# Nanobody swaps against a Treponema [2Fe-2S]-binding domain protein

The binder covered a mixed surface on a [2Fe-2S]-binding domain-containing protein from Treponema: hydrophobic helix and strand residues, flanked by cysteine-bearing loops and charged side chains. All structures and outcomes here were computed, and none came from an experiment.

Target sequence: MRIPLKINHKSVTVDCEPDSTLASVLRGLKLFSVKDGCTDGFCGSSTVLLDDKPVPSCLIPVSAVKDRSIVTLEYFMQSDSYADIAQAFEKNGIKLCGFCDAGRIFAAKEIIELNQRPDKKMITELLRTFSCPCTEDESLVKGIIAAADIRRKRLGNRYGLR

Starting nanobody (VHH): QVQLQESGGGLVQAGGSLRLSCAASRSIDDIIVLNWYRQPPGMQRELVATIIRLVFPLYADSVKGRFTISRDRARNTVYLQMNSLKPEDTGVYYCNAIVWDRSTRKYVSYWGQGTQVTVSS

Predicted structure:
Amino acid sequence: MRIPLKINHKSVTVDCEPDSTLASVLRGLKLFSVKDGCTDGFCGSSTVLLDDKPVPSCLIPVSAVKDRSIVTLEYFMQSDSYADIAQAFEKNGIKLCGFCDAGRIFAAKEIIELNQRPDKKMITELLRTFSCPCTEDESLVKGIIAAADIRRKRLGNRYGLR
Amino acid sequence: QVQLQESGGGLVQAGGSLRLSCAASRSIDDIIVLNWYRQPPGMQRELVATIIRLVFPLYADSVKGRFTISRDRARNTVYLQMNSLKPEDTGVYYCNAIVWDRSTRKYVSYWGQGTQVTVSS
């Protein structure tokens, strides 16, 4: 079957089996930031942005995302939001192991964009919705709080706010 | 082990509405992806709607604007509200849930038995 998609802001049409996962399609396009951790219980390793929302691509049939916009970590790494998160994670000792990176980064993105000052309770509740060990690390909570602070300062400077 | 039970199908005239239910035998909070499929008479099964992390719904173009997914956590049930029904919506509707199994630490796919929807012209 032929599925039109926008991947990293480029229009493509993928030819795939009806039961193909989004992750298998993306890896077939050599987008290797997408890891297929579902058989090991690490669906967060497959996280991408689907219409700006983080989703576990290894659990989603590709037909569900026809005509939708997909952003992988390869593209997101170029953004100001990535820079805020990466700086916060580095300062807080959150190492990116090369496997869970997309899950942790995109979860942080969602949380800091929804909440200017997220607290521990809010972050913990939102991370639970990812149902993945990648997002269960308590140090991640501190990193996300720090990322929100960095983002607020960057955006406050742009609009003359503190 | 999760059991899924669809209900709410039936016969309805074109322009009418139905609400399908997919009742789970345990908490739906463990569902990471839930799909609604339909199988029209003599045709292959097709995806109708998906809800991701119980908060992000997606719809096939043929049903967009007419169908809505919702849920009731207290009843462990996901619903498909189907409005402005057309004869081409006729088929057997299945729910499919991908569940995080804490005891095995694996994602497991479960299917319901299906419920018949018939839309007369």
């Amino acid at each position: 079957m032929r599925i039109p998609l926008k991947i990293n802001h480029k229009s493509v049409t993928v030819d795939c089996e009806p039961d193909s996962t989004l992750a298998s399609v993306l890896r077939g396009l050599k987008l290797f930031s997408v890891k297929d951790g579902c058989t090991d219980g690490f669906c967060g390793s497959s996280t991408v942005l689907l219409d700006d929302k983080p989703v576990p691509s290894c659990l989603i049939p590709v037909s569900a995302v026809k005509d939708r916009s997909i952003v992988t970590l390869e593209y997101f790494m170029q953004s100001d939001s990535y820079a805020d998160i990466a700086q916060a994670f580095e300062k807080n000792g959150i190492k990116l192991c090369g496997f869970c990176d997309a899950g942790r980064i995109f979860a942080a993105k969602e949380i800091i964009e929804l909440n200017q000052r997220p607290d521990k309770k809010m972050i913990t509740e939102l991370l639970r919705t990812f149902s993945c060990p990648c997002t269960e690390d308590e140090s991640l909570v501190k990193g996300i709080i720090a990322a929100a602070d960095i983002r607020r300062k960057r955006l406050g400077n742009r609009y003359g706010l503190r | 082990q999760v059991q899924l039970q669809e209900s709410g199908g039936g016969l309805v005239q074109a322009g009418g509405s139905l609400r399908l239910s997919c009742a789970a035998s345990r908490s739906i909070d463990d569902i990471i992806v839930l799909n609604w499929y339909r199988q029209p008479p003599g045709m292959q099964r097709e995806l109708v709607a998906t809800i991701i992390r119980l908060v992000f719904p997606l719809y096939a173009d043929s049903v967009k604007g007419r169908f809505t997914i919702s849920r009731d956590r207290a009843r462990n049930t996901v619903y498909l509200q189907m409005n402005s029904l057309k004869p081409e919506d006729t088929g057997v509707y299945y729910c499919n849930a991908i569940v995080w199994d804490r005891s095995t630490r694996k994602y497991v796919s479960y299917w319901g038995q299906g419920t018949q929807v018939t839309v007369s012209s």

Numbering runs sequentially along each chain and follows no antibody scheme. Swaps always refer to the binder. Each design was built on, and compared with, the best so far, called the working design.

## 1. Positions 58 and 107

With p.Leu58Gln in CDR2 and p.Tyr107Thr in CDR3, predicted affinity was far lower. Leu58 had packed against target Leu50 and Arg68. Tyr107 had lain against target Cys38, Gly41, Cys43 and Leu59 and hydrogen-bonded to the Ser131 backbone. The model found no reliable placement for the variant, and the swaps' effects could not be separated.

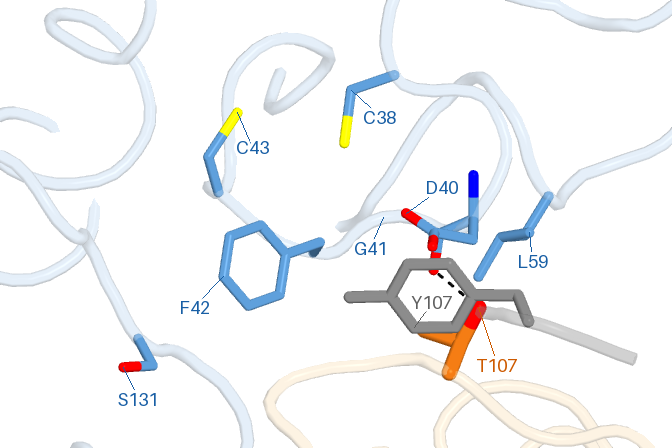
The p.Tyr107Thr swap near target Cys38, Gly41, Cys43 and Leu59, with the old side chain gray, the new one orange and target residues blue. Throughout, dashed lines are the polar contacts of just the one model drawn; the description keeps to bonds found in a majority of the models.

## 2. Positions 56 and 98

Pairing p.Phe56Met in CDR2 with p.Ile98Leu in CDR3 brought a large predicted loss. Phe56 had rested on the target's Leu50, Lys53 and Val55, and Ile98 on its Leu59. Both replacements stayed hydrophobic, yet the binding mode became uncertain, suggesting that shape mattered at one site or both.

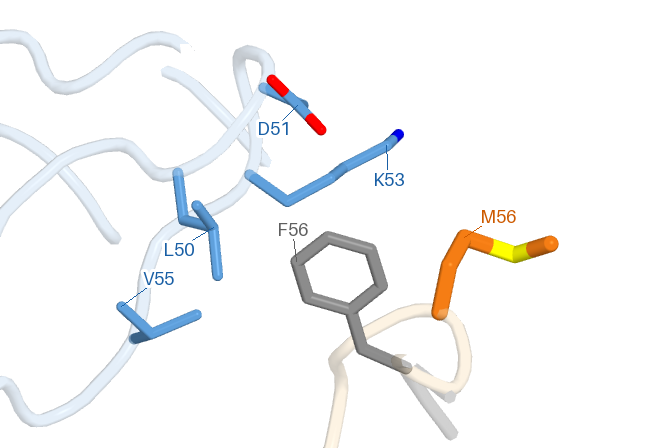
The p.Phe56Met swap beside target Leu50, Lys53 and Val55.

## 3. Positions 53 and 107

The design carrying p.Arg53Asp and p.Tyr107Leu came out behind in the prediction. Arg53, in CDR2, had formed a salt bridge with target Glu110, hydrogen-bonded to Thr129 and the Pro54 backbone, and packed against Phe130. Aspartate, shorter and opposite in charge, held no lasting contact. Leu107 kept only target Leu59, while binder Arg73 came near the like-charged target Arg128.

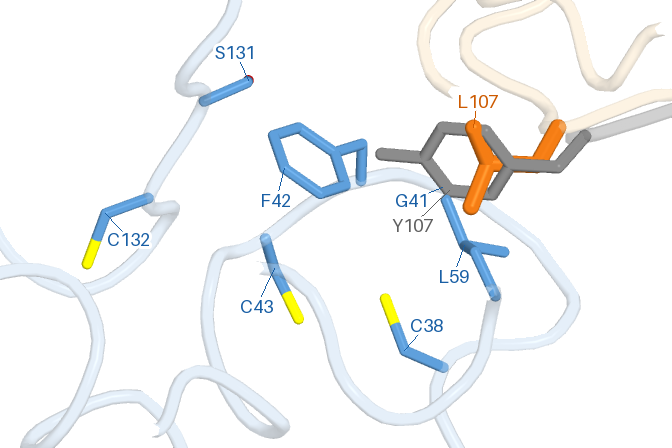
The p.Tyr107Leu swap with target Cys38, Cys43, Leu59 and Ser131.

## 4. Positions 98 and 99

The CDR3 swaps p.Ile98Asp and p.Val99Ile left predicted affinity about level, and neither was kept. Asp98 packed against target Leu59 as isoleucine had, so this contact apparently did not require a hydrophobic residue. Position 99 made no stable contact before or after.

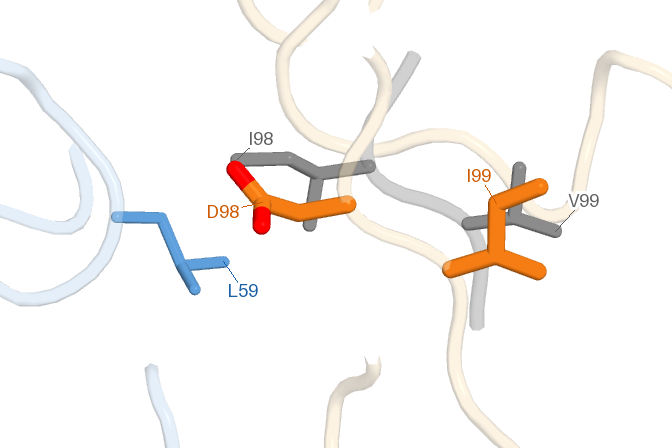
The p.Ile98Asp and p.Val99Ile swaps with target Leu59.

## 5. Positions 33 and 58

Combining p.Val33Pro in CDR1 with p.Leu58Lys made the nanobody much less likely to bind, by the model. Val33 had only grazed target Leu59 and Ile60, and the variant could not be placed reliably. Proline may have distorted the loop, or lysine may have been a poor substitute for leucine beside the target's hydrophobic Leu50 and positive Arg68.

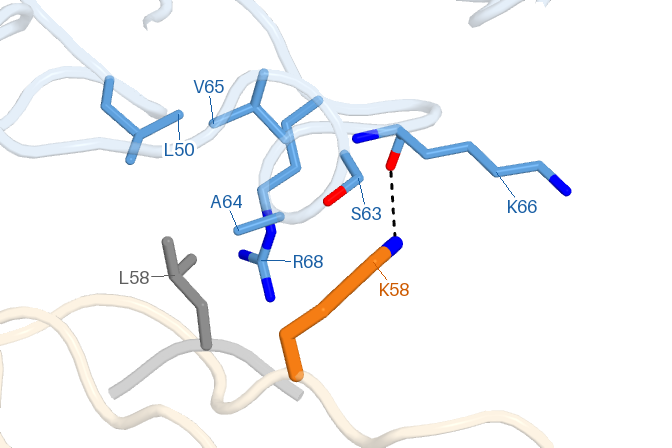
The p.Leu58Lys swap near target Leu50, Lys66 and Arg68.

## 6. Positions 53 and 107

A predicted loss followed p.Arg53Asn and p.Tyr107Gly. Asparagine lacks the reach and charge that had linked Arg53 to target Glu110, and glycine offers no side chain to lay against target Cys43. With no dependable complex to inspect, these remained inferences.

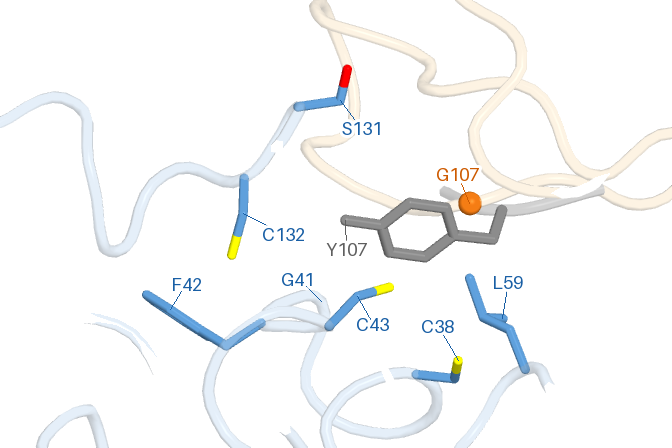
The p.Tyr107Gly swap near target Cys38, Gly41, Cys43 and Leu59.

## 7. Positions 32 and 53

With p.Ile32Leu in CDR1 and p.Arg53Lys, the design scored far below the working design, and its orientation on the target was unresolved. Ile32 had packed against target Leu59 and Ser131. Leucine branches differently, and lysine keeps the charge but lacks arginine's broad hydrogen-bonding head, so either could have spoiled a close fit.

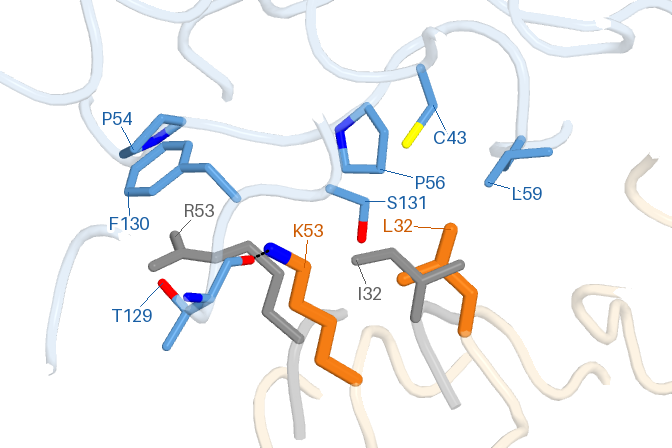
The p.Arg53Lys and p.Ile32Leu swaps with target Pro54, Leu59, Thr129 and Ser131.

## 8. Position 50

On its own, p.Thr50Asp in CDR2 lowered predicted affinity sharply and left no credible binding mode. Thr50 had merely brushed target Ala64, which explained little. Aspartate may have fitted poorly in a sheltered, nonpolar spot.

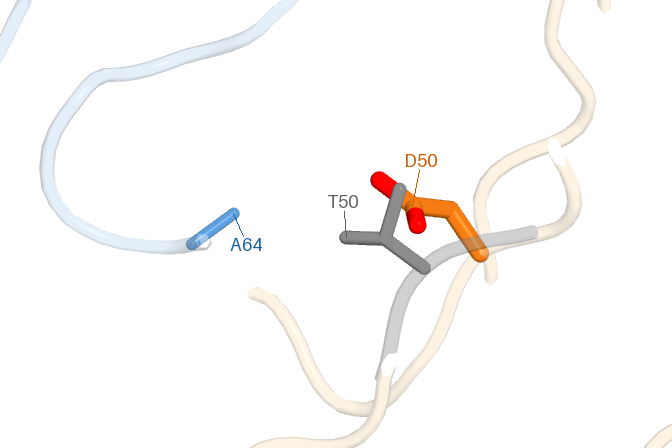
The p.Thr50Asp swap beside target Ala64.

## 9. Positions 33 and 107

The prediction put p.Val33Tyr with p.Tyr107Val far behind. A ring at position 33 may have crowded target Leu59 and Ile60, while valine removed the ring that had lain along target Cys38 to Cys43. The modelled complex was too uncertain to test either idea.

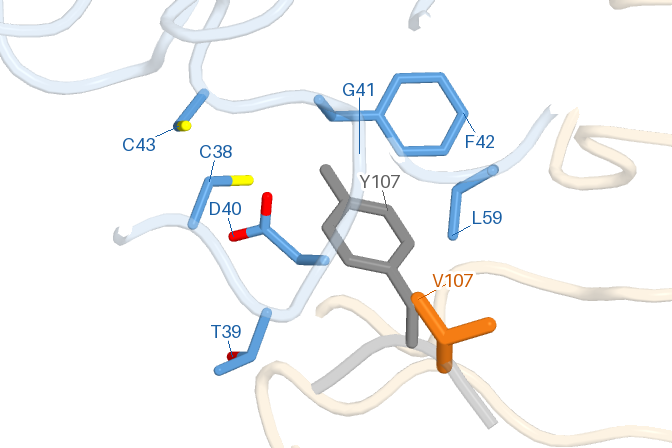
The p.Tyr107Val swap near target Cys38, Gly41, Cys43 and Leu59.

## 10. Positions 98 and 107

Together, p.Ile98Leu and p.Tyr107Arg made binding less likely, by the model, which settled on no clear placement. Both original residues had touched target Leu59, and arginine brought a long, charged chain to this largely nonpolar patch. Leu98 had also been in design 2, but was never tried alone.

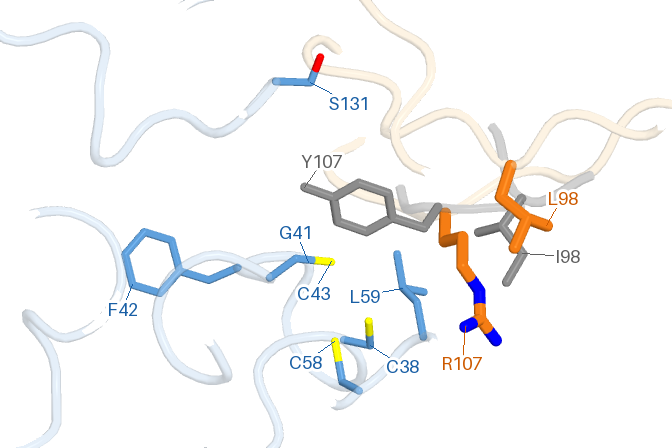
The p.Tyr107Arg and p.Ile98Leu swaps with target Cys38, Cys43 and Leu59.

## 11. Positions 52 and 107

With p.Ile52Val in CDR2 and p.Tyr107Thr, the design came out ahead in the prediction and became the working design. Val52 preserved isoleucine's packing against target Val55 and Ile60, while Thr107 retained only target Cys43. Like-charge approaches of binder Asp61 to target Asp67, and binder Lys64 to target Arg68, disappeared.

That relief may have helped, though neither swap could be credited alone. Tyrosine was evidently dispensable here, which cast suspicion on p.Leu58Gln in design 1.

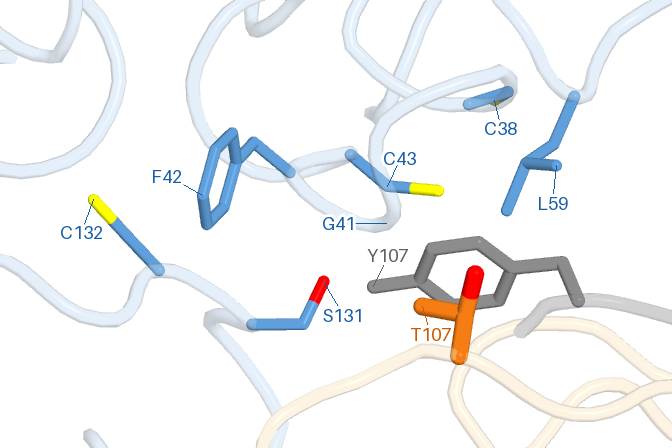
The p.Tyr107Thr swap with target Gly41, Cys43, Leu59 and Ser131.

## 12. Positions 30 and 53

Introducing p.Asp30Glu in CDR1 and p.Arg53Met caused a steep predicted loss. Glu30 did not maintain aspartate's salt bridge to target Arg128. Met53 still packed against target Thr129 but gave up arginine's hydrogen bonds, Glu110 salt bridge and Phe130 contact. Binder Trp100 also left target Ser131. The missing polar links were a plausible cause.

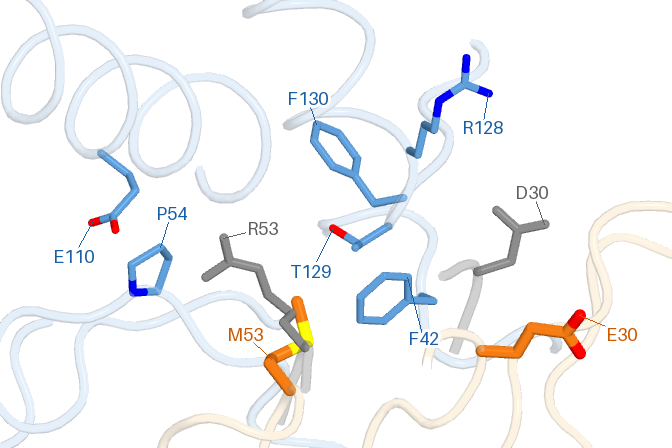
The p.Arg53Met and p.Asp30Glu swaps with target Glu110, Arg128 and Thr129.

## 13. Positions 55 and 98

Predicted affinity was higher with p.Val55Arg in CDR2 and p.Ile98Asp, and both were carried forward. Binder Val55 had made no lasting contact, whereas arginine reached target Glu110 in a salt bridge. Asp98 stayed against target Leu59, which binder Thr107 now touched too. Binder Phe56 lost target Leu50 and Val55, and the like-charge approaches relieved in design 11 returned.

Since Asp98 had been part of a neutral pair in design 4, arginine seemed the likelier contributor, although it was not isolated.

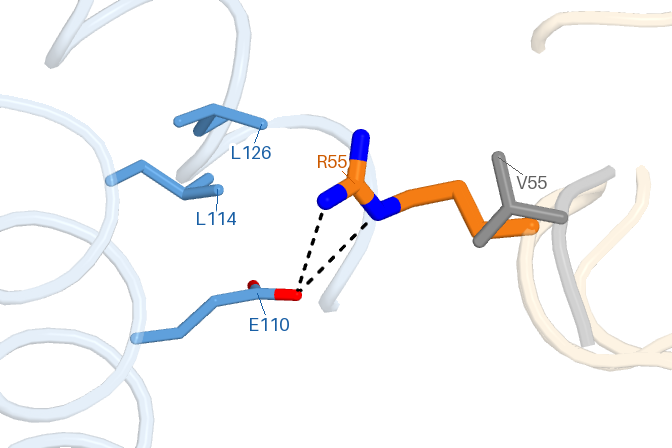
The p.Val55Arg swap near target Glu110, Leu114 and Leu126.

## 14. Positions 32 and 100

The design with p.Ile32Thr and, in CDR3, p.Trp100Asn scored far below the working design. Ile32 had packed against target Pro56, Leu59 and Ser131, and Trp100 against target Gly41, Ser131 and Pro133. Smaller, polar replacements probably removed too much packing surface, and the model could not position the variant confidently.

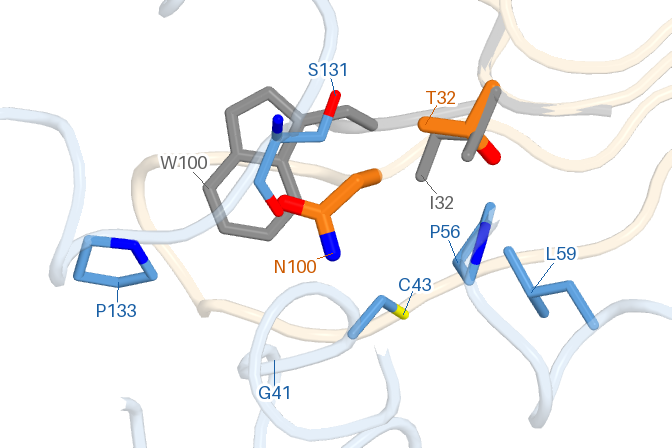
The p.Trp100Asn and p.Ile32Thr swaps, laid onto the earlier design's pose, with target Pro56, Leu59, Ser131 and Pro133.

## 15. Position 53

Alone, p.Arg53Pro left the nanobody far less likely to bind, by the model, and without a trustworthy placement. Proline can reproduce neither the salt bridge to target Glu110 nor the side-chain hydrogen bonds, and may also have strained CDR2. Every design that replaced Arg53 fell behind, suggesting that this arginine anchored the interface.

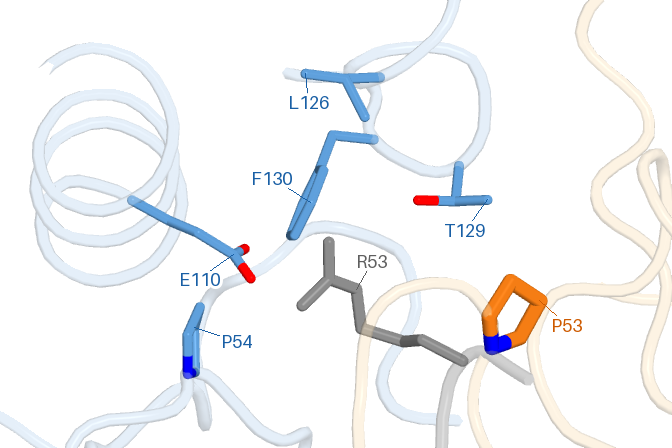
The p.Arg53Pro swap with target Pro54, Glu110, Thr129 and Phe130.

## 16. Position 106

The CDR3 swap p.Lys106Arg made no appreciable difference to the prediction and was not kept. Both positive side chains only skimmed target Thr39 and Gly41, consistent with a position at the rim.

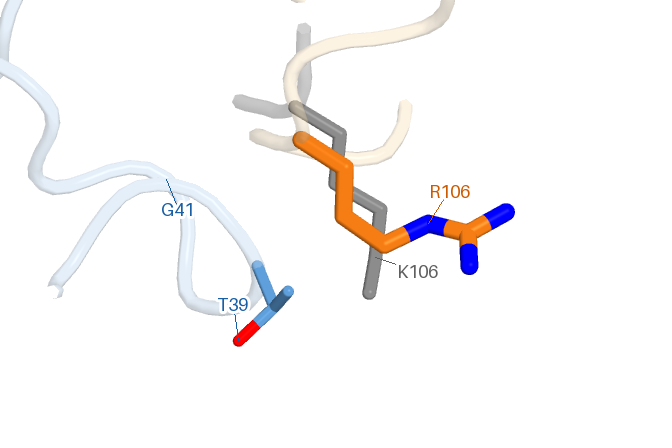
The p.Lys106Arg swap beside target Thr39 and Gly41.

## 17. Position 100

The single swap p.Trp100Tyr gave a predicted gain and entered the working design. Tyrosine lost tryptophan's contact with target Gly41, kept Ser131 and Pro133, and added a hydrogen bond to Glu136. Elsewhere, binder Ile32 reached target Cys43, while binder Arg53 and Arg102 gained hydrogen bonds to the target backbone at Thr129 and Arg128, respectively. A ring tipped with a hydroxyl appeared to suit this site, preserving packing while reaching a nearby carboxylate.

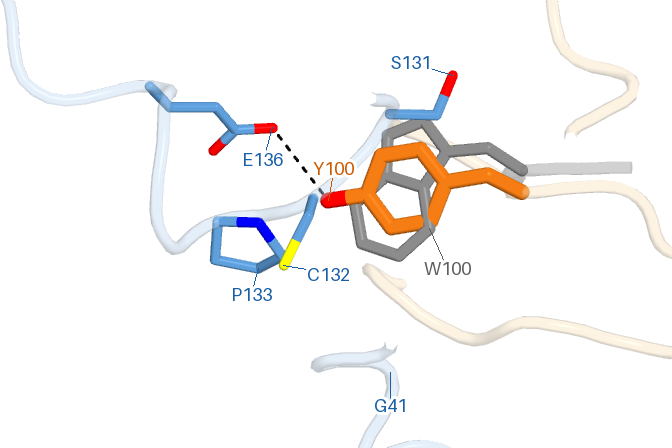
The p.Trp100Tyr swap with target Ser131, Pro133 and Glu136.

## 18. Positions 50 and 106

With p.Thr50Tyr and p.Lys106Tyr, predicted affinity was much lower, and no convincing complex emerged. Thr50 had lightly touched target Ala64, and Lys106 the target loop from Thr39 to Gly41, so lost contacts explained little. Given design 8, position 50 may tolerate neither charge nor bulk, though Tyr106 could also have been responsible.

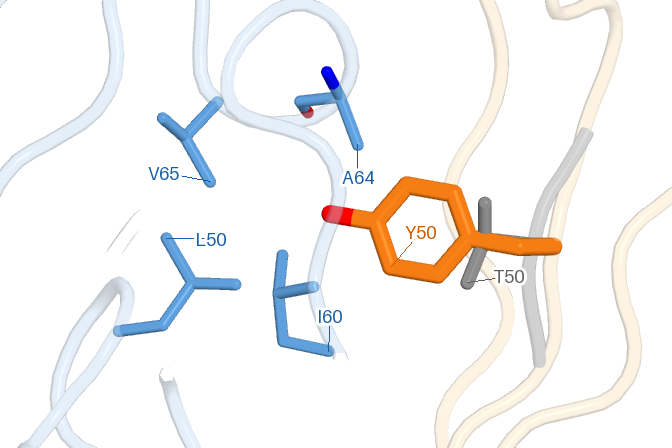
The p.Thr50Tyr swap, laid onto the earlier design's pose, near target Leu50, Ile60 and Ala64.

## The final design

Design 17 was the best overall, far ahead of the start in the prediction and with a confidently modelled interface. It carried p.Ile52Val, p.Val55Arg, p.Ile98Asp, p.Trp100Tyr and p.Tyr107Thr. The Arg55 salt bridge was not among its final contacts, leaving that swap's role uncertain.

Final sequence: QVQLQESGGGLVQAGGSLRLSCAASRSIDDIIVLNWYRQPPGMQRELVATIVRLRFPLYADSVKGRFTISRDRARNTVYLQMNSLKPEDTGVYYCNADVYDRSTRKTVSYWGQGTQVTVSS

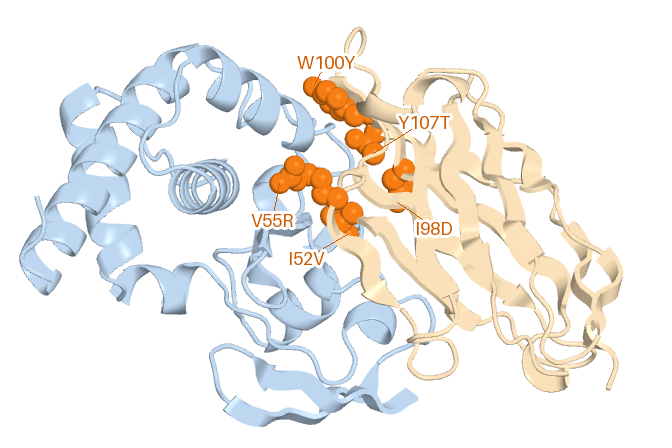
The whole final complex, with the target pale blue, the binder pale orange and side chains that differ from the start as orange spheres.

## What this target wants

The predictions favored arginine at binder position 53, linking target Pro54, Glu110, Thr129 and Phe130. They favored tyrosine at 100, packed against target Ser131 and Pro133 and bonded to Glu136, which also formed salt bridges with binder Arg102 and Arg105.

The best models kept hydrophobic binder residues over the central surface: Ile32 and Val33 on target Leu59, Leu47 on Pro61 and Ala64, Val52 on Val55, Phe56 against Lys53 and Glu110, and Leu58 on Leu50 and Arg68. Threonine sufficed at binder position 107, and aspartate at 98.

The predictions argued against replacing binder Arg53 or putting aspartate at 50. Less certainly, because these swaps came in pairs, they disfavored bulk at 50, polar residues at 58, leucine at 98, a small side chain at 100, and changes at 32, 33 or 56.